Side-chain changes in a minibinder against ribosomal RNA large subunit methyltransferase H

A binder for this site on ribosomal RNA large subunit methyltransferase H, from unclassified Alphaproteobacteria, has to cover a nonpolar patch of tryptophan, proline, leucine and methionine while accommodating the charged and polar groups around it. All structures and binding effects described here are computed predictions, not measurements.

Target sequence: MIHIDIIAVGKLRDKALLSLWQNYTKQLQWPLALYEIDARKPDGIEEKILEKINPRSHLFILDERGKSLPSPDFAKKLEDITTNGISTIQFIIGGADGLSDKIRQKADFLLSFGVQTWPHMLVRIMLAEQIYRARQILAGHPYHRE

Starting binder, 87 residues: NEDDDEPDSLVGIAKQALRSQRKAVAEGRKPEFDPDSGVQALFAAALNGELTEDALAAVLAKSLKANREPLRDLKEAIKKAEEKLDQ

This is the structural model for those sequences.
């Protein structure tokens, strides 16, 4: 069984963005935990991120310099991880100031949503969307057919 | 006002994303959008001049409030907004 952790700097407070987040995460049939790190206390953000990393997980880090994956390739990547015996998959999303090289170097995969910079709150929403799509693809759901 | 442009508001986040995408284009980069992402499709349309900044914010707000089928509803909201502008 896949367990998804999303470790994100900043709290999602906007009501419209919360609603969209819930639309994807409530329909996701994988357990998902969100760990929000308080961006208002910039000291210790890196240490709080490190505390949440599970050394037995496969770790994705969202970074504009990472690799873009079409939805079928992302779904296959998640499937291959679980086939290799890893059940916890973690995603790190930095705040407005980004992530240090120290944090980025811990990634098993640097993931990008293209060459453009996205605000971190939209990255969180787009990630939830892509995880949902990956679950539907692996279940053979017709949602992806178009 | 600056309060309307709060970085964690829907309007502020949409403006920030468009500004970043326009910067990428100005630097000679080609933004890549997943055609099956409703959120990304809206920003692609806005960047191409097919959707005004005000319409983008309105569609995002409407789509985010509405539905269990967000990609389908987002595409329908864009279509309805475009039809309304043609009236």

At the start, binder Ile13, Ala17, Phe33, Val39, Gln40 and Phe43 cover the patch formed by target Trp118, Pro119, Met121, Leu122 and Met126. Each candidate alters the current lead, the best binder so far, and is compared with it.

In the p.Asp36Asn variant, the predicted interaction with the target is strengthened. Binder Asp36, in a loop, rests against target Arg133, whereas Asn36 hydrogen-bonds to that arginine through its backbone. The neutral amide may let the loop settle more favorably, even though an acid would seem the natural partner for arginine. The change is carried forward.

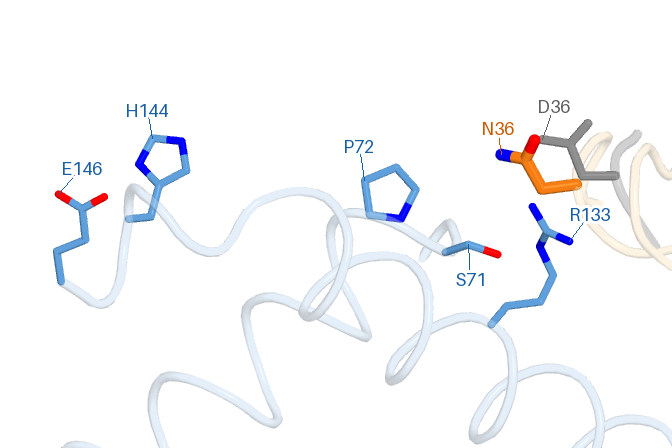
The p.Asp36Asn site, with the old side chain in gray, the new one in orange, and target residues including Ser71, Arg133 and His144 in blue. Here and below, any dashes link polar atoms that lie close in one sampled model; the text follows the consensus of the predictions, so the two can differ.

For the binder carrying p.Glu32Gln and p.Leu60Phe, the modelled association is disfavored relative to the current lead. Binder Glu32 makes a backbone hydrogen bond to target Gln116, and binder Leu60 in helix 3 only grazes target Leu20. The candidate cannot be placed reliably on the target, and the effects of lost charge and added bulk cannot be separated. Neither change is kept.

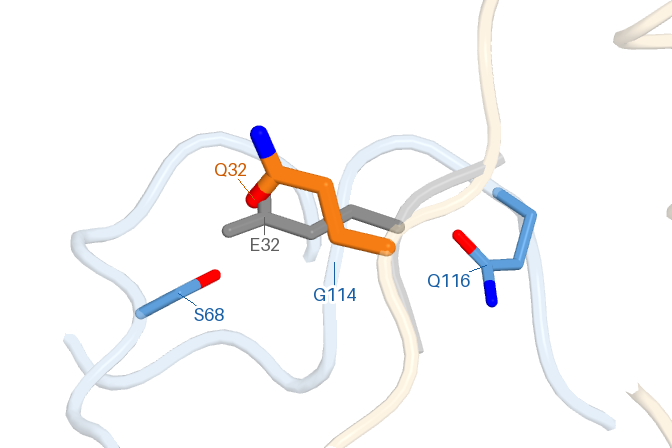
The p.Glu32Gln change beside target Ser68, Gly114 and Gln116.

In essence, p.Ser9Ile pushes predicted binding sharply downward. Binder Ser9, in the loop just before helix 1, lightly contacts target Asp14 and Leu17, and with isoleucine no dependable binding geometry emerges. Serine often caps the start of a helix, so a branched nonpolar replacement may unsettle helix 1 while also suiting the nearby acid poorly. Serine stays.

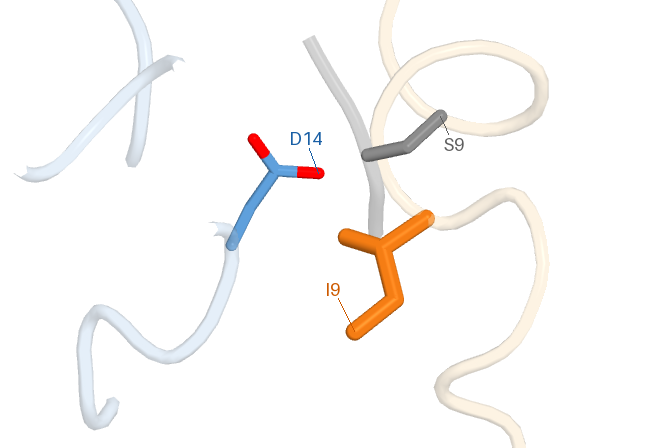
The p.Ser9Ile change near target Asp14.

In the variant with p.Ile13Phe and p.Glu32Lys, the computed interaction is greatly weakened. Binder Ile13 in helix 1 nestles among target Leu17, Pro119, Met121 and Leu122, where an aromatic ring may not fit. The lysine reverses a charge in the binder loop that bonds to target Gln116. The candidate's placement is uncertain, either change could be responsible, and both are dropped.

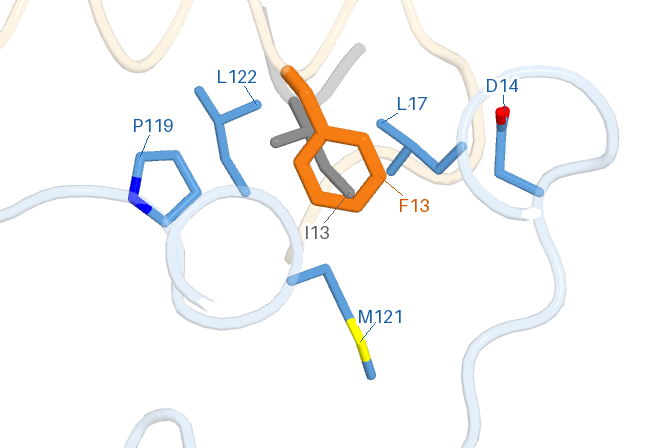
The p.Ile13Phe change among target Leu17, Pro119, Met121 and Leu122.

For the binder carrying p.Asn36Glu and p.Gln40Trp, the predicted association is strongly disfavored. In the current lead, Asn36 bonds to target Arg133, and Gln40 in helix 2 lies against target Trp118 and Met126. The candidate has no well-defined bound arrangement and is set aside. Tryptophan may overfill an occupied space, and glutamate restores a negative charge at position 36, but neither is tested alone.

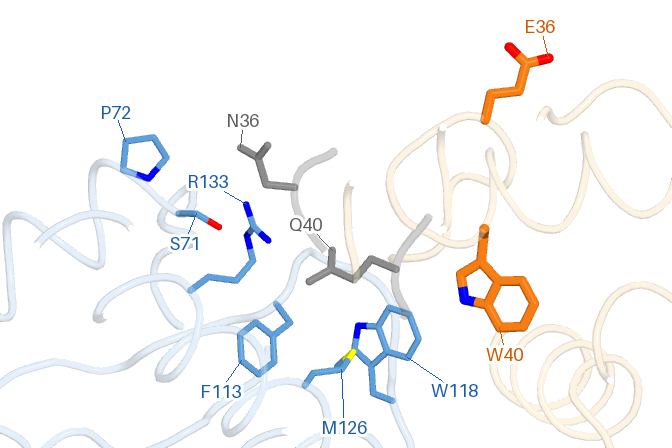
The p.Gln40Trp and p.Asn36Glu changes, laid onto the earlier pose, with target Phe113, Trp118, Met126 and Arg133.

The p.Ala24Leu change moves predicted binding upward. Binder Ala24 in helix 1 has no persistent contact with the target, while Leu24 reaches target Gln116. The longer side chain probably extends the buried surface at the edge of the nonpolar patch. This candidate becomes the current lead.

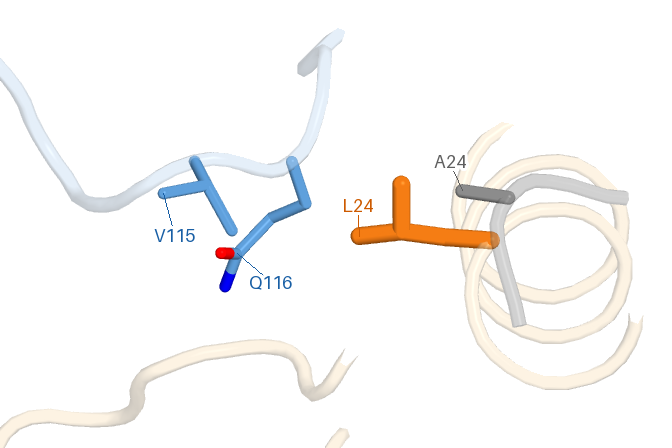
The p.Ala24Leu change beside target Val115 and Gln116.

In the variant with p.Leu10Phe and p.Arg68Gln, the modelled interaction is weakened. Binder Phe10 keeps the leucine's backbone hydrogen bond to target Asp14 and its packing against target Ala16 and Leu17, but loses target Leu20. Binder Ile13 also parts from target Leu17, suggesting that the ring disturbs the fit of helix 1. In binder helix 4, Gln68 brushes target Tyr143, where Arg68 has no stable partner. The two effects are not separated, and neither change is retained.

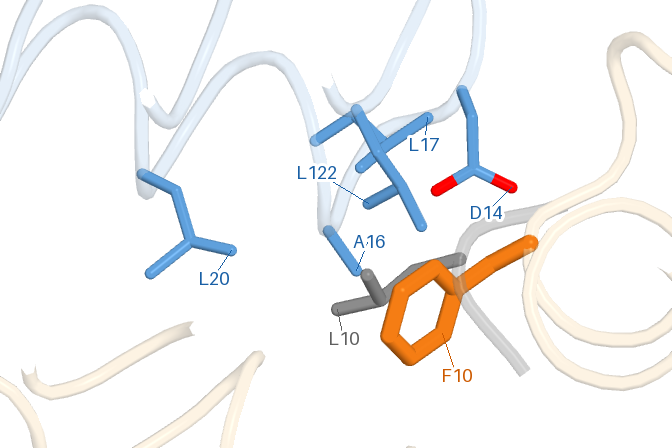
The p.Leu10Phe change with target Asp14, Ala16, Leu17 and Leu20.

For the binder carrying p.Lys62Arg and p.Lys65Pro, the predicted association is favored over the current lead. Binder position 62 makes no lasting contact with either side chain. At the start of helix 4, position 65 trades a faint contact with target Asn23 for one with target Tyr24, and binder Ser63 now leans on target Asn23. Proline may stiffen this turn usefully, although the gain belongs to the pair. Both changes are carried forward.

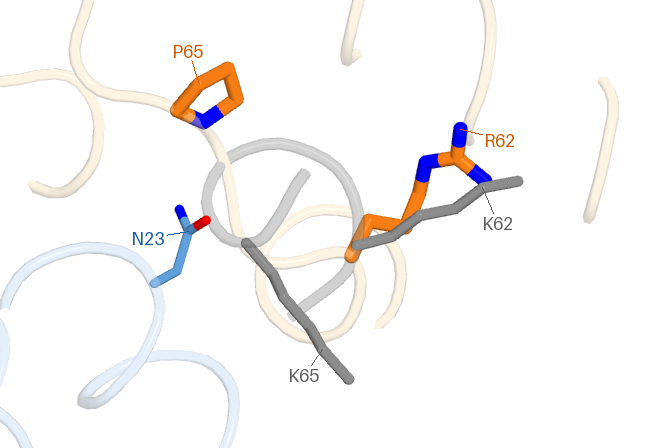
The p.Lys65Pro and p.Lys62Arg changes with target Asn23, the old binder laid onto the new pose.

Put simply, p.Gly38Ser drives computed binding steeply downward. Binder Gly38, at the start of helix 2, hydrogen-bonds through its backbone to target Glu129, and the serine variant finds no reliable placement. So close an approach may leave no room for a side chain, or may need a backbone shape that favors glycine. Glycine is retained.

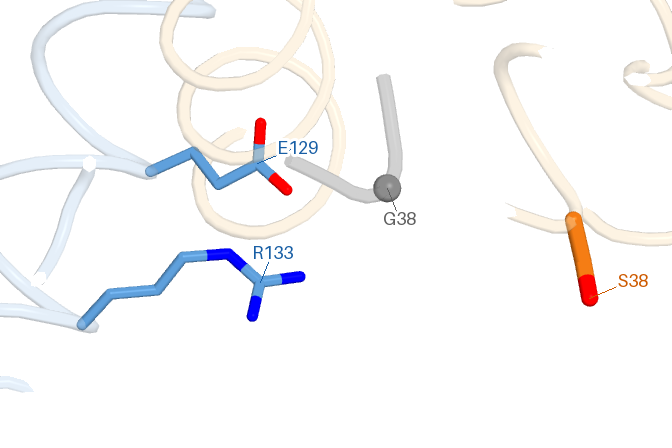
The p.Gly38Ser change, laid onto the earlier pose, with target Glu129 and Arg133.

In the variant with p.Asp73Lys and p.Lys84Gln, the predicted interaction is greatly strengthened. Neither original helix 4 residue holds a target contact; afterwards, binder Lys73 just reaches target Ala16 and binder Gln84 remains unengaged. However, the binder shifts on the target. Its Ser20 gains a hydrogen bond to the backbone of target Thr117, and its Ala17 packs against target Trp118. Binder Leu10 exchanges its hydrogen bond to target Asp14 for packing and leaves target Ala16, while binder Pro31 leaves target Gln116. The benefit may come from this reseating of helix 1, though the contacts do not show how either change causes it. Both enter the current lead.

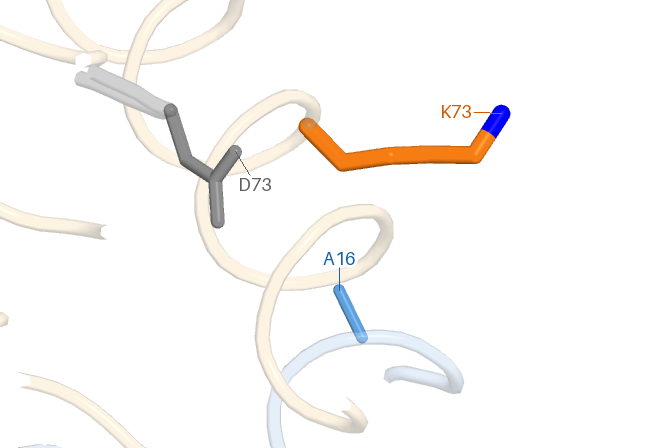
The p.Asp73Lys change near target Ala16, the old binder laid onto the new pose.

For the binder carrying p.Leu64Pro and p.Ala66Pro, the modelled association is about on par with the current lead. Binder Leu64 lies against target Asn23, Tyr24, Tyr132 and Tyr143, whereas Pro64 merely skims target Tyr132. Binder Pro66 loses the alanine's backbone hydrogen bond to target Asn23 but spreads its packing from that residue to target Tyr24, Gln27 and Tyr132. Binder Asn67 loses its bond to target Tyr24. Gains and losses appear to cancel, and the current lead stands.

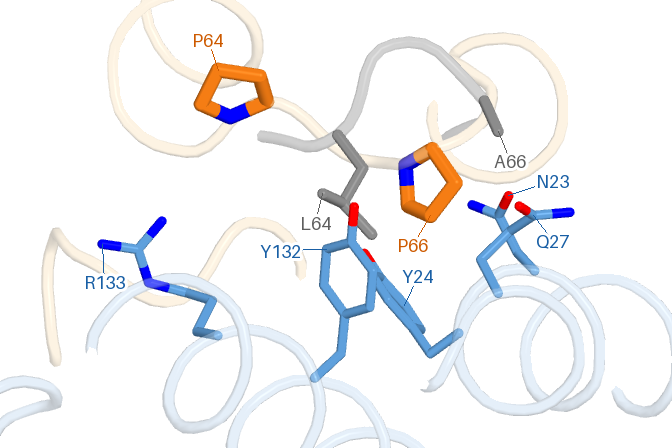
The p.Leu64Pro and p.Ala66Pro changes with target Asn23, Tyr24, Gln27 and Tyr132, the old binder laid onto the new pose.

The p.Ala66Glu change pushes expected binding far downward. Binder Ala66 packs against and bonds to target Asn23, while Glu66 makes only glancing contact with target Asn23 and Gln27. The binder shifts, its Leu10 regaining the earlier contacts with target Asp14 and Ala16 and its Ser20 losing target Thr117. A long, charged side chain seems hard to accommodate here, and the change is discarded.

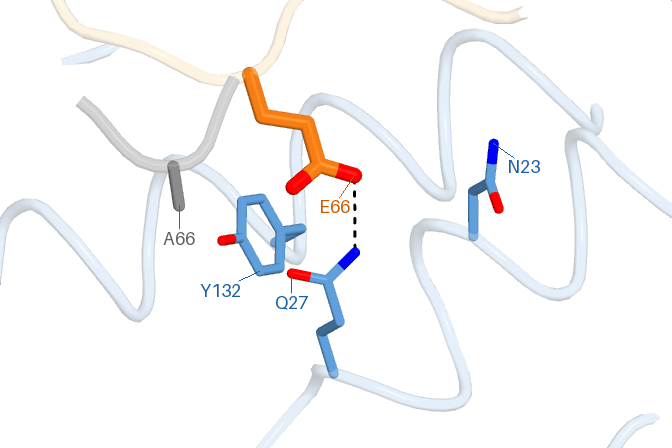
The p.Ala66Glu change with target Asn23, Gln27 and Tyr132, the old binder laid onto the new pose.

In the p.Leu71Glu variant, the computed interaction is severely weakened. Binder Leu71 in helix 4 rests on target Leu20, and with glutamate the bound arrangement becomes uncertain. The likely cost is replacing a nonpolar contact with a carboxylate that is unfavorable to bury. Leucine stays.

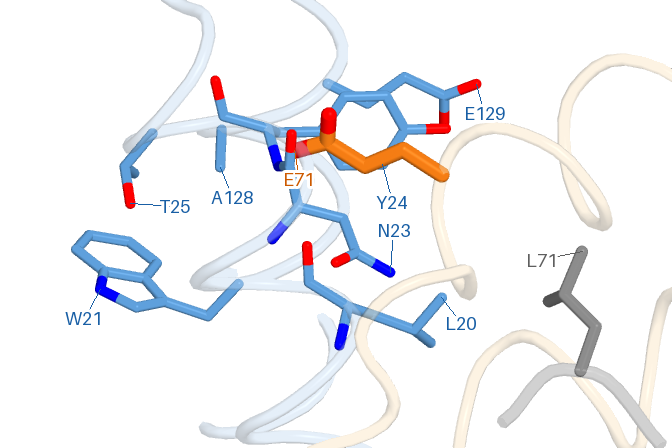
The p.Leu71Glu change, laid onto the earlier pose, with target residues including Leu20, Trp21, Asn23 and Tyr24.

For the binder carrying p.Leu64Asn, the predicted association is roughly level with the current lead. Binder Asn64 gives up the leucine's packing against target Asn23 and the nearby tyrosines, and hydrogen-bonds to target Gln27. Elsewhere, binder Asp34 gains a salt bridge with target Arg133. Polar contacts apparently compensate for the lost packing, but the change is not adopted.

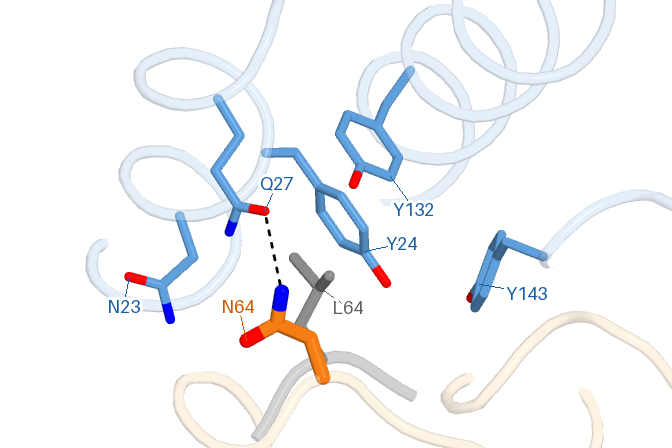
The p.Leu64Asn change among target Asn23, Tyr24, Gln27, Tyr132 and Tyr143.

Together, p.Leu24Tyr and p.Pro70Glu send predicted binding sharply downward. Binder Tyr24 keeps the leucine's packing against target Val115 and Gln116 and adds a hydrogen bond to the backbone of that valine. Binder Glu70, however, loses the proline's hold on target Ala16, Ser19 and Leu20. Binder Gln16, Leu64 and Leu71 also lose target Pro119, Tyr143 and Leu20, respectively. The contacts point toward position 70 without isolating it, and both changes are dropped.

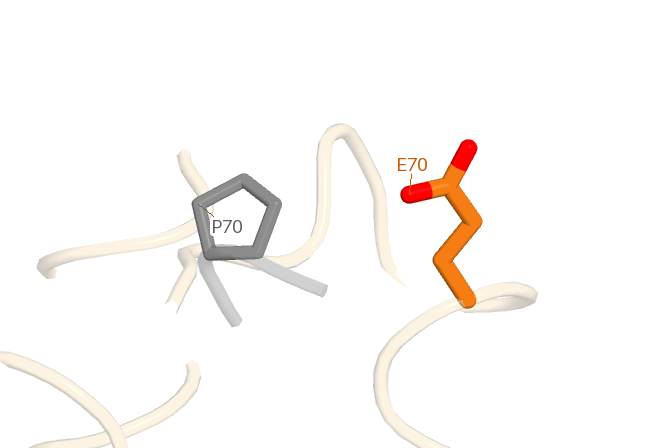
The p.Pro70Glu change, the old binder laid onto the new pose, with no target residue close enough to draw.

In the variant with p.Asn36Asp and p.Ala66Val, the modelled interaction is greatly weakened. In the current lead, these positions make backbone hydrogen bonds to target Arg133 and Asn23, respectively; the candidate has no trustworthy placement. Aspartate undoes an earlier gain, yet the starting binder docks with it, so crowding by the branched valine may contribute. Neither change is kept.

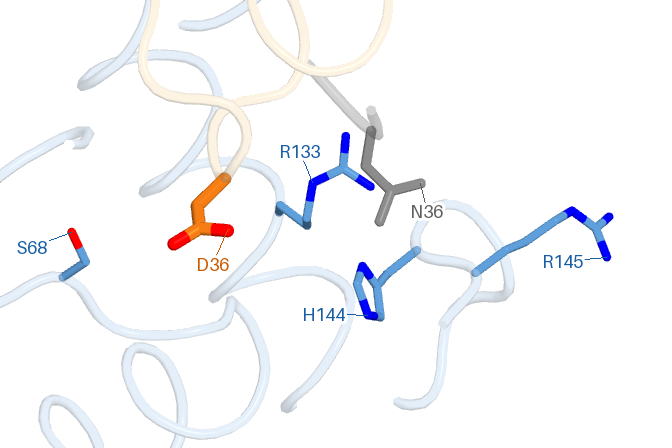
The p.Asn36Asp change, laid onto the earlier pose, with target Ser68, Arg133, His144 and Arg145.

For the binder carrying p.Gln21Leu and p.Arg62Lys, the predicted association is strongly disfavored. Binder Leu21 keeps the glutamine's contact with target Gln116 and adds target Trp118, while binder Lys62 lacks the arginine's light touch on target Tyr143 and Arg145. The binder shifts, and its Ser20 separates from target Thr117. That loss, also seen with p.Ala66Glu, may outweigh the added packing, though either change could cause it. The current lead is unchanged.

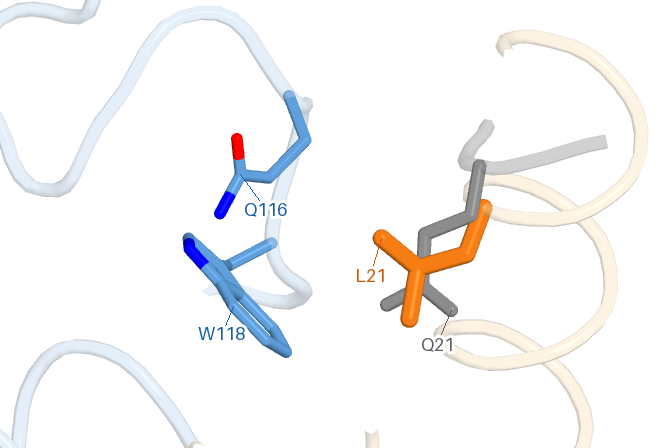
The p.Gln21Leu change beside target Gln116 and Trp118.

In short, p.Asn67Ser pushes computed binding far downward. Binder Asn67 in helix 4 lies against target Leu20 and hydrogen-bonds to target Asn23 and Tyr24, whereas Ser67 holds no contact, probably because it is too short. The binder moves, its Ala17 and Phe33 leaving target Trp118 and its Asp34 losing a bond to target Gln130. Asparagine is retained.

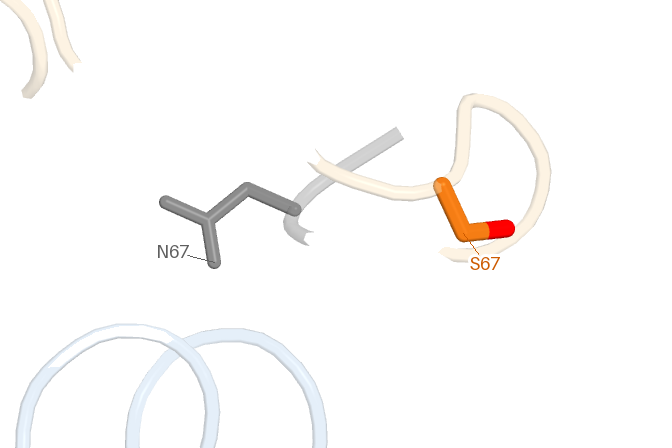
The p.Asn67Ser change, the old binder laid onto the new pose, with no target residue near enough to draw.

The best design overall carries p.Ala24Leu, p.Asp36Asn, p.Lys62Arg, p.Lys65Pro, p.Asp73Lys and p.Lys84Gln. Its predicted binding is far better than that of the starting binder, and its interface is modelled with confidence.

Final binder: NEDDDEPDSLVGIAKQALRSQRKLVAEGRKPEFDPNSGVQALFAAALNGELTEDALAAVLARSLPANREPLRKLKEAIKKAEEQLDQ

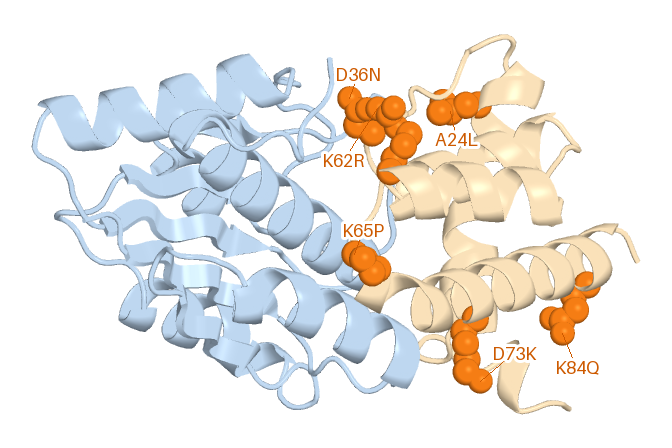
The whole final complex, with the target in pale blue, the binder in pale orange and side chains that differ from the start as orange spheres.

The predictions favor a binder that covers target Trp118, Pro119, Met121, Leu122 and Met126 with closely fitting, mostly nonpolar side chains: Ile13, Ala17, Phe33, Val39 and Phe43, along with Gln40. Around this core, they favor leucine at binder positions 10 and 24, Ser20 within bonding reach of the target Thr117 backbone, a neutral amide at position 36, serine at 9 and glycine at 38. Against the target helix bearing Leu20, Asn23 and Tyr24, they favor a compact residue at binder position 66, a hydrogen-bonding asparagine at 67, and nonpolar Pro70 and Leu71. Position 64 tolerates either packing or hydrogen bonding. Binder Arg62 with Pro65, and Lys73 with Gln84, are favored as pairs despite little direct contact.

The predictions disfavor glutamate at binder positions 66 and 71, larger residues at 9 and 38, and a shorter one at 67. On the weaker evidence of paired changes, they also argue against acids at 70 and aromatic rings at 10, 13 and 40.